# A Nanobody on the Bleomycin Resistance Protein

An exposed tryptophan is the most distinctive feature of this site. It lies on a strand surface of the bleomycin resistance protein, with aromatic side chains, histidines and charged residues around it. The binder was a nanobody, a single antibody domain that makes contact mainly through three loops, CDR1 to CDR3.

Every structure and every binding outcome described here was computed by a prediction model; none was measured.

Target sequence: MSAEEVIPILRVGDAAEAVGWYARLGFVQRWEHRFEPGLPVFTEVARGRVRLYLSEHEGDARPDTLVYLRVADIDAVAAEFGVRVEEAPWGRELELRDPDGNRIRAGEVRD

Starting nanobody sequence: QVQLQESGGGLVQPGGSLRLSCAASGTISSLNPMGWYRQAPGKERELVASILPLGRAYYAESVEGRFTISRDNVKNTLYLQMNSLKPEDTAMYYCRDFRSNSWGQGTQVTVSS

Predicted starting complex, target first:
Amino acid sequence: MSAEEVIPILRVGDAAEAVGWYARLGFVQRWEHRFEPGLPVFTEVARGRVRLYLSEHEGDARPDTLVYLRVADIDAVAAEFGVRVEEAPWGRELELRDPDGNRIRAGEVRD
Amino acid sequence: QVQLQESGGGLVQPGGSLRLSCAASGTISSLNPMGWYRQAPGKERELVASILPLGRAYYAESVEGRFTISRDNVKNTLYLQMNSLKPEDTAMYYCRDFRSNSWGQGTQVTVSS
């Protein structure tokens, strides 16, 4: 029996560019669909069991969406993007913006 | 693993209607992009209609306004409602799940007087 899940849908202007950006965050593209040349792309990227949809279609998602991502190795993320990890009593976090302005806030997974 | 089985094809007169069904195994129909292809004798397989996870649908120009793709997430079944059928629609029709790249075995549609 499959578990319930949430799959965020992010508005992107150029799916290929966005896929490249999310690859730096460890996401791998699973499939994409373009009905014919010139039409918008809809695609899935995944990091382990974490899935996101990236849509070039107007109306599928609002721009400037925030997603909170729990990651095992926040230092690797910080190094890849050249950003500082914020240290707080409850955990370590950082925030990124993708090429379309969507915000990915990453927090360290704790035991 | 996705397994797909088409049904609903047959012989119909020009102007008639048919509804094709594609039964999918597993819990994939609500989230997976899916489509209907057709292949006429001597021609390459062509994408006729597709449906995305949010229900957005696309159609080839040759069938737009006449065909409707839909799905029933409770039954895990994809449909193609074909109205105003023409002899040019005669083909073997295939269901495809784009995420797994799985295909059905096809169902024959023949439109002839």

Numbering is sequential along each chain, not an antibody scheme. The tryptophan is the target's Trp31. The binder's Pro33, Pro53 and Arg99 packed on it, while the binder's Leu47, Ser50 and Tyr58 packed on the target's Phe35. The binder's Arg56 paired with the target's Asp60. Each variant below is compared with the parent sequence, meaning the best design up to that point.

## Glycine in place of Pro53, phenylalanine in place of Tyr58

If glycine replaced the binder's Pro53 and phenylalanine its Tyr58, binding would probably be severely compromised. The parent sequence was kept. In CDR2, Pro53 had packed on the target's Trp31, Phe42 and Tyr53, and Tyr58 had hydrogen-bonded to the target's His57. The variant had no reliable predicted placement, so its contacts could not be read. Glycine offers no side chain to pack and phenylalanine lacks the hydroxyl, but the two effects were not separated.

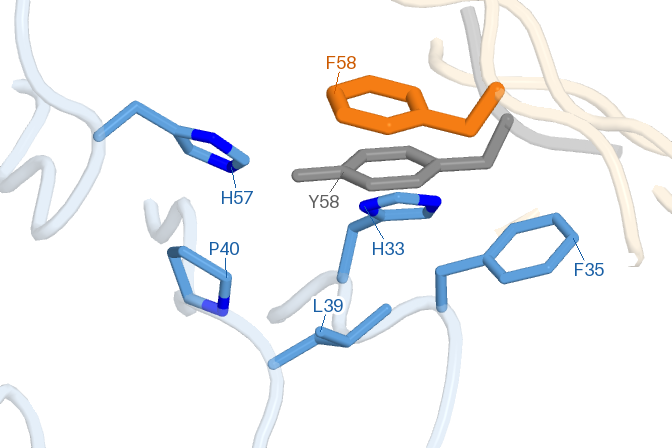
Phenylalanine in place of the binder's Tyr58, near the target's His33, Phe35, Leu39, Pro40 and His57; the old side chain is gray, the new one orange and the target's residues blue. The close-ups each come from a single predicted structure, whose polar contacts are dashed; some don't hold up in repeat predictions, and the text doesn't count them.

## Threonine in place of Arg56

Against the parent sequence, the variant with threonine in place of the binder's Arg56 was predicted to be far weaker, and it was set aside. This CDR2 arginine had formed a salt bridge with the target's Asp60, bonded to His57 and reached the backbone of Glu58. Threonine is short and uncharged, so it probably could not replace that network. No trustworthy pose emerged to show what it did instead.

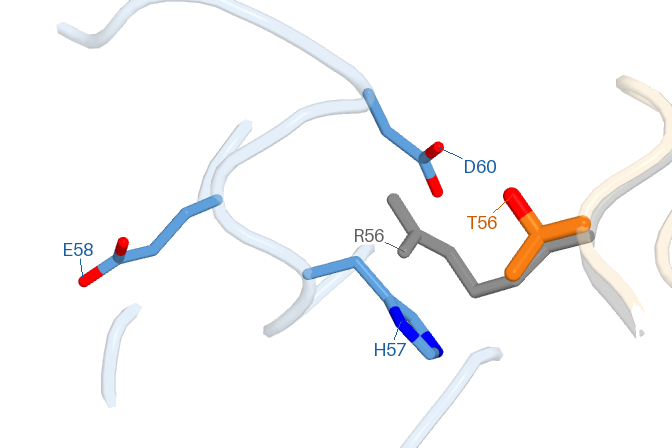
Threonine in place of the binder's Arg56, with the target's His57, Glu58 and Asp60.

## Isoleucine in place of Leu54, serine in place of Tyr58

What was modelled here was isoleucine in place of the binder's Leu54 with serine in place of its Tyr58, and the pair appeared to enhance binding. It became the new parent sequence. Leu54 had packed on the target's Ile9 and Asp60; Ile54 packed on Phe42 and Tyr53, a more aromatic setting that probably suits a greasy side chain. Ser58 kept only the contact with Phe35, and Pro53 retained Trp31 but lost Phe42 and Tyr53. Which mutation helped remains open.

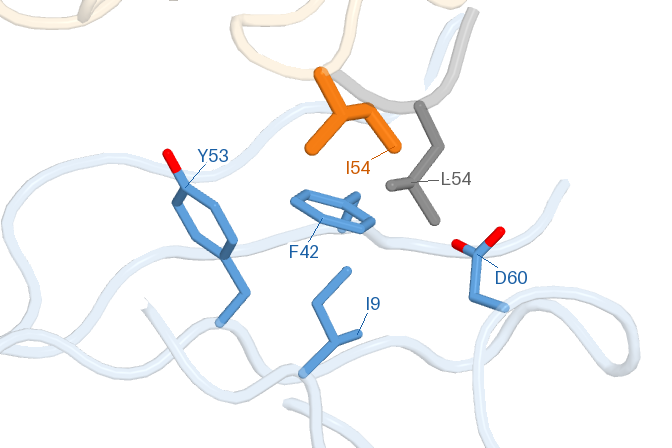
Isoleucine in place of the binder's Leu54, with the target's Ile9, Phe42, Tyr53 and Asp60.

## Glycine in place of Pro33, asparagine in place of Ser58

If glycine replaced the binder's Pro33 and asparagine its Ser58, binding would probably be greatly compromised. The parent sequence stood. Pro33, in CDR1, had packed on the target's Trp31, and Ser58 on Phe35. Glycine would remove the side chain facing the tryptophan, a plausible cause, but the prediction gave no dependable pose and the mutations were made together.

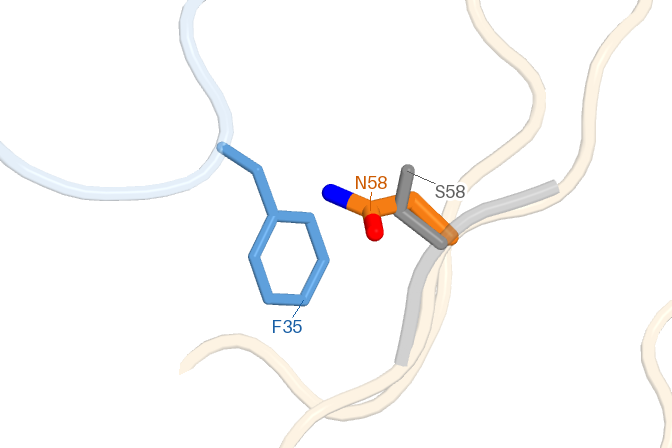
Asparagine in place of the binder's Ser58, laid onto the earlier design's pose, with the target's Phe35.

## Glutamate in place of Arg99

Against the parent sequence, the variant with glutamate in place of the binder's Arg99 was predicted to be about equivalent, and it was not carried forward. Arg99, in CDR3, had packed on the target's Trp31 while lying close to two like charges, Arg30 and Arg51. Glutamate kept the tryptophan contact and formed a salt bridge with Arg30. Opposite charge explains the new bridge; the contacts do not explain why it brought no net gain.

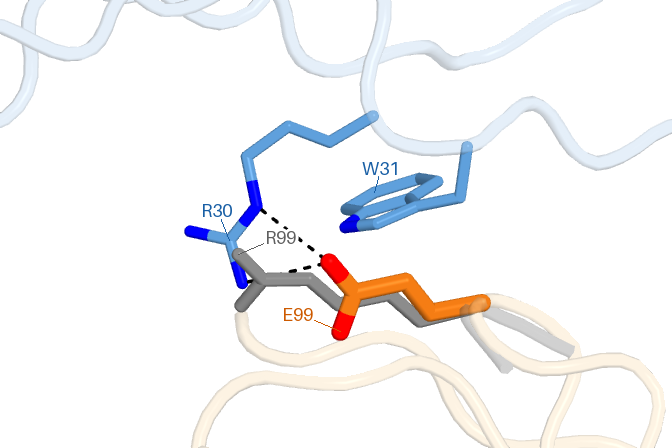
Glutamate in place of the binder's Arg99, with the target's Arg30 and Trp31.

## Phenylalanine in place of Tyr59

What was modelled in this case was phenylalanine in place of the binder's Tyr59, and it appeared to leave binding essentially unaffected. The parent sequence was retained. Tyr59 sits at the edge of the interface, with only a marginal contact to the target's Phe35, and Phe59 was much the same. The lost hydroxyl had no listed partner on the target, which probably explains the small effect. Elsewhere, the binder's Arg99 gained a salt bridge with the target's Glu44, without a clear benefit.

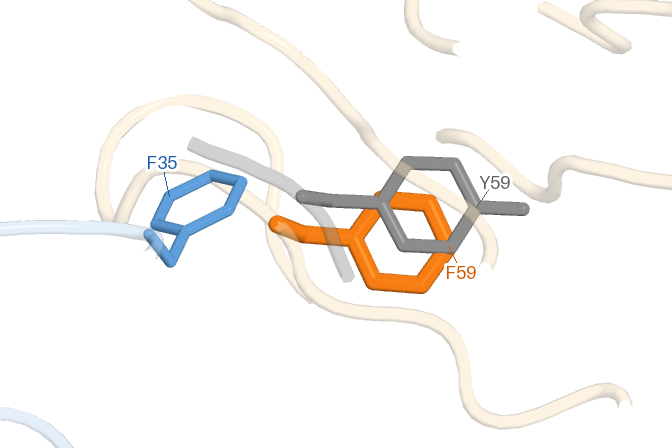
Phenylalanine in place of the binder's Tyr59, with the target's Phe35.

## Glycine in place of Ser50

If glycine were put in place of the binder's Ser50, binding would probably be heavily compromised. The variant was dropped. Ser50, in CDR2, had hydrogen-bonded to the target's His33 and packed on both His33 and Phe35. Glycine has no hydroxyl to make that bond, a likely reason for the loss, although no credible pose was available to confirm it.

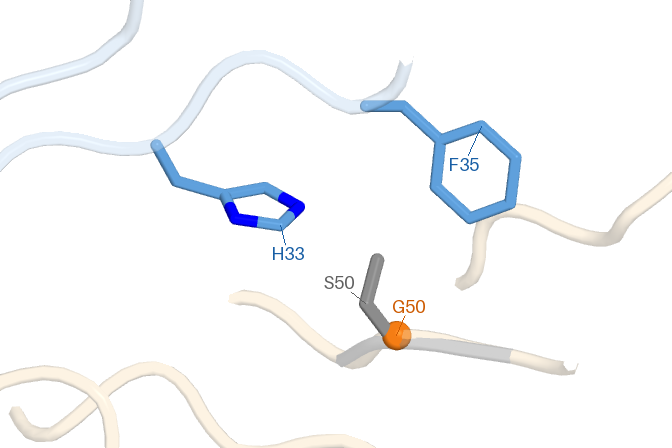
Glycine in place of the binder's Ser50, laid onto the earlier design's pose, with the target's His33 and Phe35.

## Aspartate in place of Leu31

Against the parent sequence, the variant with aspartate in place of the binder's Leu31 was predicted to be stronger, and it became the new parent. Leu31, in CDR1, had only grazed the target's Trp31, Glu44 and Arg51. Asp31 formed a salt bridge with Arg51, and its backbone hydrogen-bonded to Trp31. A negative charge probably suits this spot better than a greasy side chain, and as a single mutation it can take the credit.

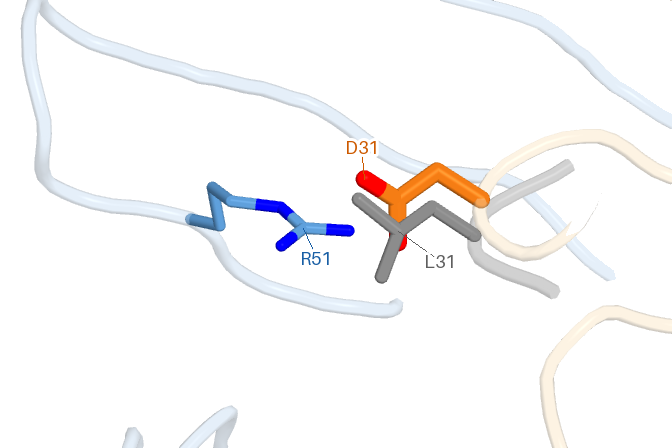
Aspartate in place of the binder's Leu31, with the target's Arg51.

## Tyrosine in place of Ser58, tyrosine in place of Phe98

What was modelled here was tyrosine in place of both the binder's Ser58 and its Phe98, and the pair appeared to leave binding roughly unchanged. The parent sequence stayed. Tyr58 packed on the target's His33, Phe35 and His57 and hydrogen-bonded to His57, whereas Ser58 had touched only Phe35. Tyr98, in CDR3, kept the packing on His33. The extra contacts did not yield a predicted gain, and the contacts do not show why.

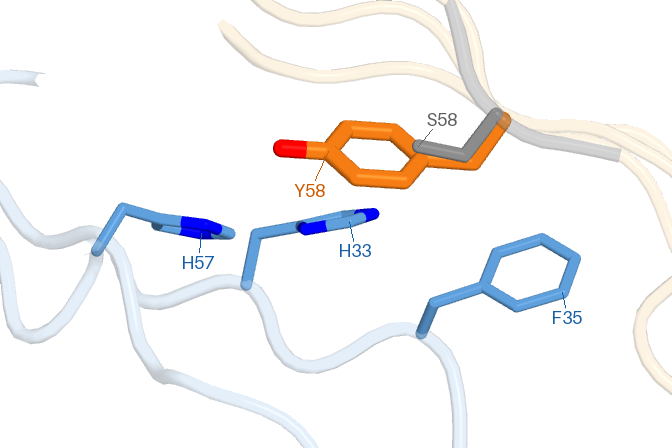
Tyrosine in place of the binder's Ser58, with the target's His33, Phe35 and His57.

## Glutamine in place of Asp31, asparagine in place of Leu52

If glutamine replaced the binder's Asp31 and asparagine its Leu52, binding would probably be badly compromised. The parent sequence was unchanged. Gln31 hydrogen-bonded to the target's Glu5 and Arg51 but, being neutral, could not keep the salt bridge with Arg51. Leu52 had packed on His33 and Phe42; Asn52 only brushed Phe42. Either loss may have contributed.

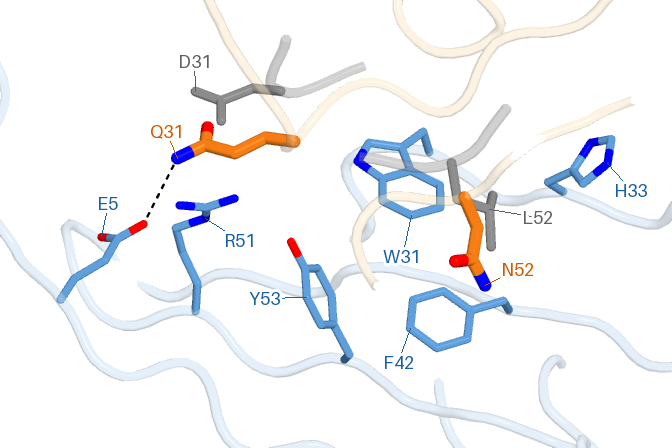
Glutamine in place of the binder's Asp31 and asparagine in place of its Leu52, with the target's Glu5, Trp31, His33, Phe42, Arg51 and Tyr53.

## Isoleucine in place of Arg56, valine in place of Phe98

Against the parent sequence, the variant with isoleucine in place of the binder's Arg56 and valine in place of its Phe98 was predicted to be far weaker. It was rejected. Ile56 has no charge to pair with the target's Asp60, and Val98 left only a glancing contact with His33. New packing by the binder's Leu52 and Pro53 evidently did not compensate. The shares of the two mutations are unknown.

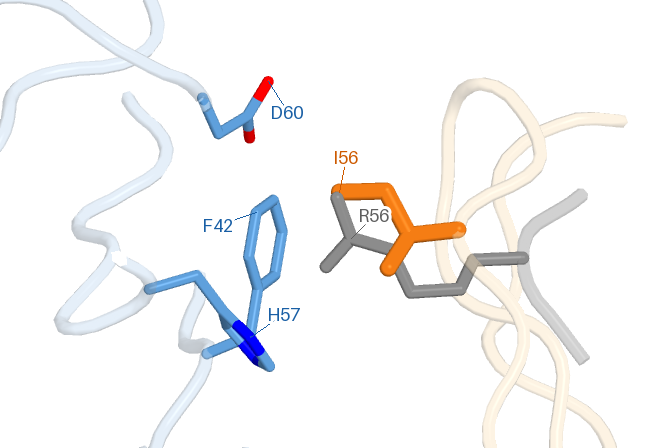
Isoleucine in place of the binder's Arg56, with the target's Phe42, His57 and Asp60.

## Tryptophan in place of Pro53, serine in place of Tyr59

What was modelled was tryptophan in place of the binder's Pro53 with serine in place of its Tyr59, and the pair appeared to impair binding severely. The parent sequence remained. Pro53 had packed on the target's Trp31; tryptophan is much bulkier and may not have fitted there. With no settled pose and two mutations, that is only a suggestion.

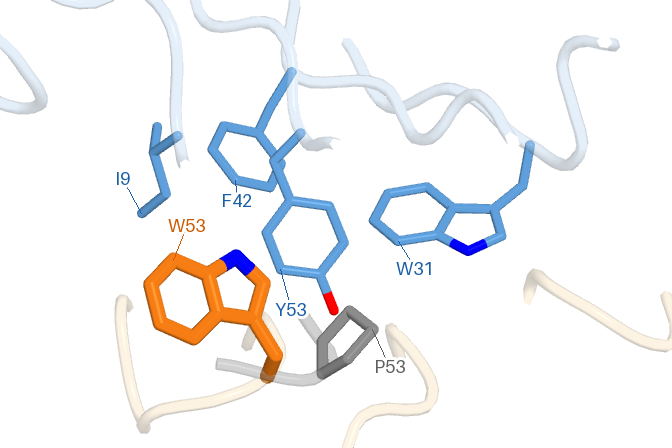
Tryptophan in place of the binder's Pro53, with the target's Ile9, Trp31, Phe42 and Tyr53.

## Aspartate in place of Pro33, alanine in place of Leu52

If aspartate replaced the binder's Pro33 and alanine its Leu52, binding would probably be strongly compromised. The variant was discarded. Pro33 had packed on the target's Trp31, and Leu52 on His33 and Phe42. Aspartate is charged and alanine small, so both probably packed less well, but the model offered no firm pose to test this.

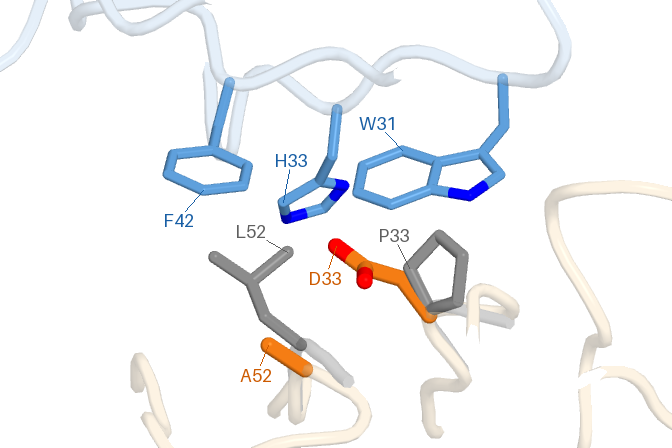
Aspartate in place of the binder's Pro33 and alanine in place of its Leu52, laid onto the earlier design's pose, with the target's Trp31, His33 and Phe42.

## Threonine in place of Ser58, threonine in place of Phe98

Against the parent sequence, the variant with threonine in place of both the binder's Ser58 and its Phe98 was predicted to be far weaker, and the parent was kept. Thr58 still packed on the target's Phe35. Thr98 lost the packing on His33 and merely skimmed Glu32. The missing aromatic ring at position 98 is the likelier cause, though not an isolated one.

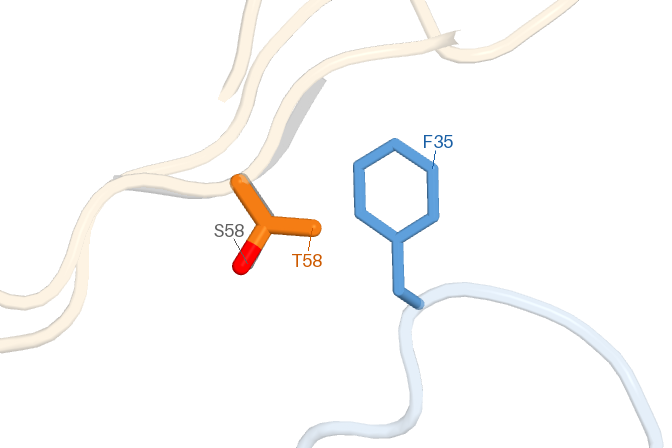
Threonine in place of the binder's Ser58, with the target's Phe35.

## Asparagine in place of Arg56, aspartate in place of Arg99

What was modelled was asparagine in place of the binder's Arg56 with aspartate in place of its Arg99, and the pair appeared to impair binding greatly. It was not adopted. Asn56, being neutral, lost the salt bridge with the target's Asp60. Asp99 still packed on Trp31 but, unlike the earlier glutamate, showed no salt bridge with Arg30. The loss at position 56 is a plausible main cause.

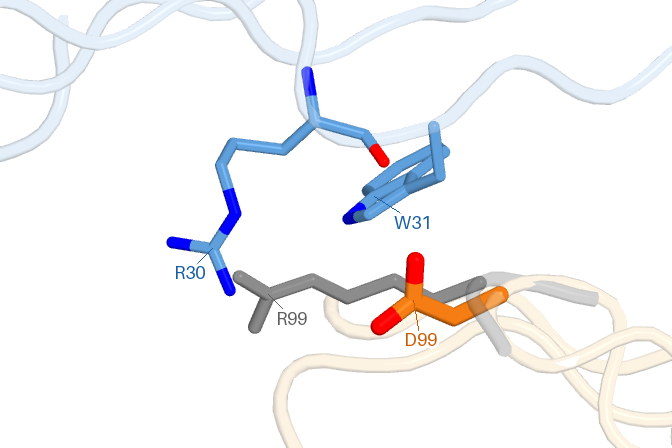
Aspartate in place of the binder's Arg99, with the target's Arg30 and Trp31.

## Threonine in place of Ile54, proline in place of Ser58

If threonine replaced the binder's Ile54 and proline its Ser58, binding would probably be compromised, though less drastically than in many other variants. The parent sequence held. Ile54 had packed on the target's Phe42 and Tyr53; the smaller, more polar Thr54 barely met Phe42. Pro58 kept Phe35, but the binder's Ser50 lost it. The weaker packing at position 54 may matter most.

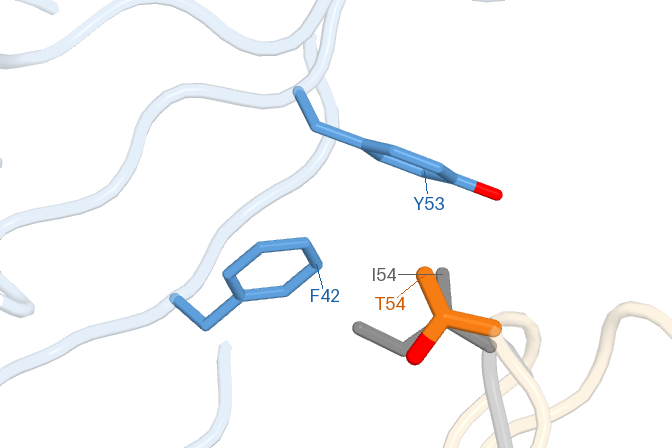
Threonine in place of the binder's Ile54, with the target's Phe42 and Tyr53.

## Lysine in place of Ile54, serine in place of Phe98

Against the parent sequence, the variant with lysine in place of the binder's Ile54 and serine in place of its Phe98 was predicted to be far weaker. The parent was retained. Lysine puts a charge where Ile54 had packed on the target's Phe42 and Tyr53, and serine removes the ring that had packed on His33. Both changes look unfavorable, but no convincing pose was produced.

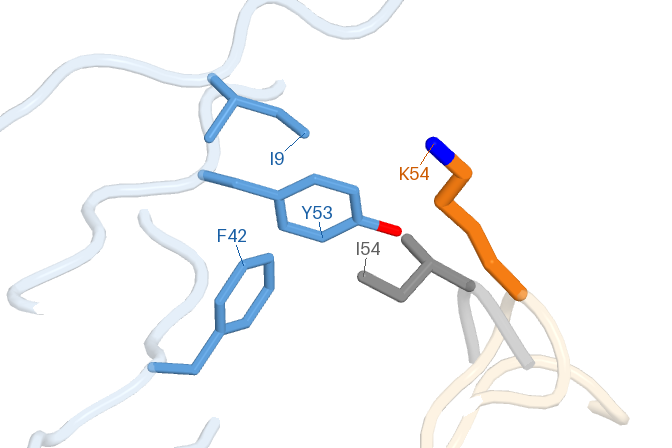
Lysine in place of the binder's Ile54, laid onto the earlier design's pose, with the target's Ile9, Phe42 and Tyr53.

## Glutamate in place of Leu52, tyrosine in place of Ser58

What was modelled here was glutamate in place of the binder's Leu52 with tyrosine in place of its Ser58, and the pair appeared to enhance binding. It became the new parent sequence. Glu52 kept packing on the target's Phe42 but gave up His33. Tyr58 packed on His33, Phe35 and His57 and hydrogen-bonded to His57, probably a better use of the site than serine made. The contacts do not reveal what the glutamate's charge contributed.

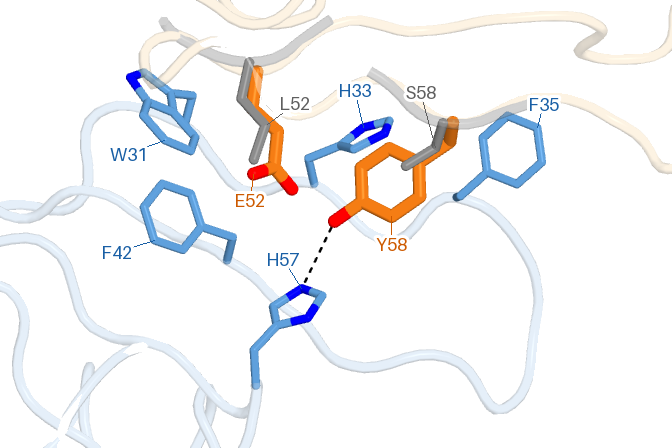
Tyrosine in place of the binder's Ser58 and glutamate in place of its Leu52, with the target's Trp31, His33, Phe35, Phe42 and His57.

## Valine in place of Asp31, isoleucine in place of Ser50

If valine replaced the binder's Asp31 and isoleucine its Ser50, binding would probably be severely compromised. The parent sequence was kept. Val31 could not form the salt bridge with the target's Arg51, and Ile50, with no hydroxyl, lost the hydrogen bond to His33 while still packing there. The binder's Glu52 gained a bond to His33, evidently not enough to compensate.

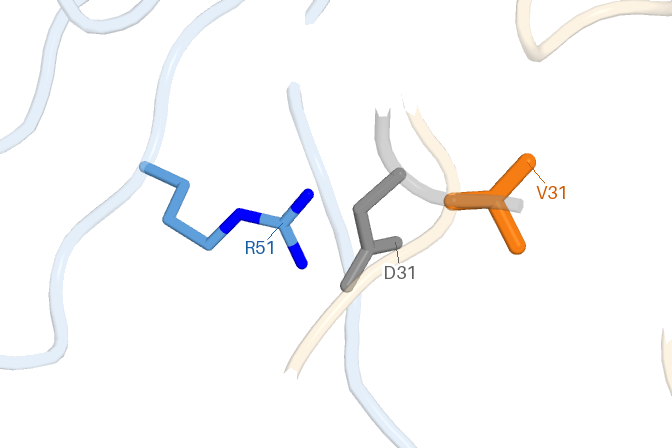
Valine in place of the binder's Asp31, with the target's Arg51.

## The final design

The best design was therefore the parent sequence carrying Asp31, Glu52 and Ile54. Position 58 had returned to its original tyrosine. It was predicted to bind far better than the starting nanobody, with a confidently modelled interface.

Final nanobody sequence: QVQLQESGGGLVQPGGSLRLSCAASGTISSDNPMGWYRQAPGKERELVASIEPIGRAYYAESVEGRFTISRDNVKNTLYLQMNSLKPEDTAMYYCRDFRSNSWGQGTQVTVSS

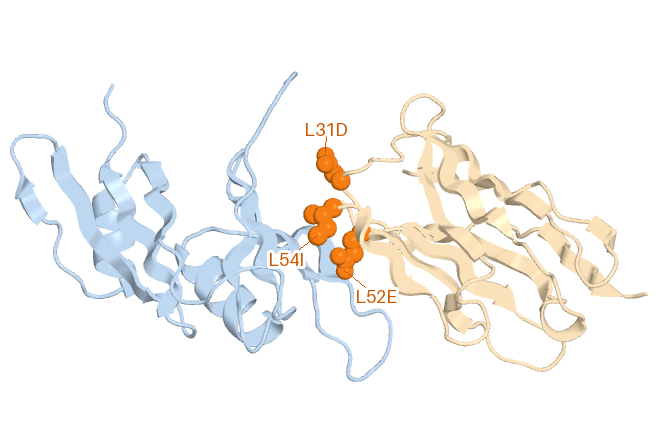
The whole final complex, with the target pale blue, the binder pale orange and the side chains that differ from the start shown as orange spheres.

## What this target wants from a binder

The predictions favor a binder that combines snug packing on the target's aromatic residues with a few well-placed charges. The clearest evidence comes from single mutations: aspartate at binder position 31, facing the target's Arg51; a small hydroxyl side chain, serine, at position 50, beside His33; and arginine at position 56, facing Asp60. Neutral replacements at 31 and 56 all accompanied large predicted losses, although only threonine at 56 was tested alone.

Other preferences rest on paired mutations and are less certain. Proline at positions 33 and 53 appears to suit the target's Trp31, and every replacement tried came with a large loss. Position 54 seems to want a greasy side chain, isoleucine, against Phe42 and Tyr53, not threonine or lysine. Position 98 seems to need an aromatic ring over His33: tyrosine was tolerated, while valine, threonine and serine appeared only in much weaker variants.

Position 58 is subtler. Tyrosine makes the most contacts and is in the final design, yet serine also featured in an improved variant. At position 52, glutamate was accepted alongside Tyr58, while asparagine and alanine appeared in failing pairs, so its role is unresolved. Position 59 tolerated phenylalanine, and position 99 accepted either arginine or glutamate, so neither looks like a promising place to seek large gains. The main things to avoid are losing the charges that face Arg51 and Asp60, and trimming the side chains that cover the target's aromatic surface.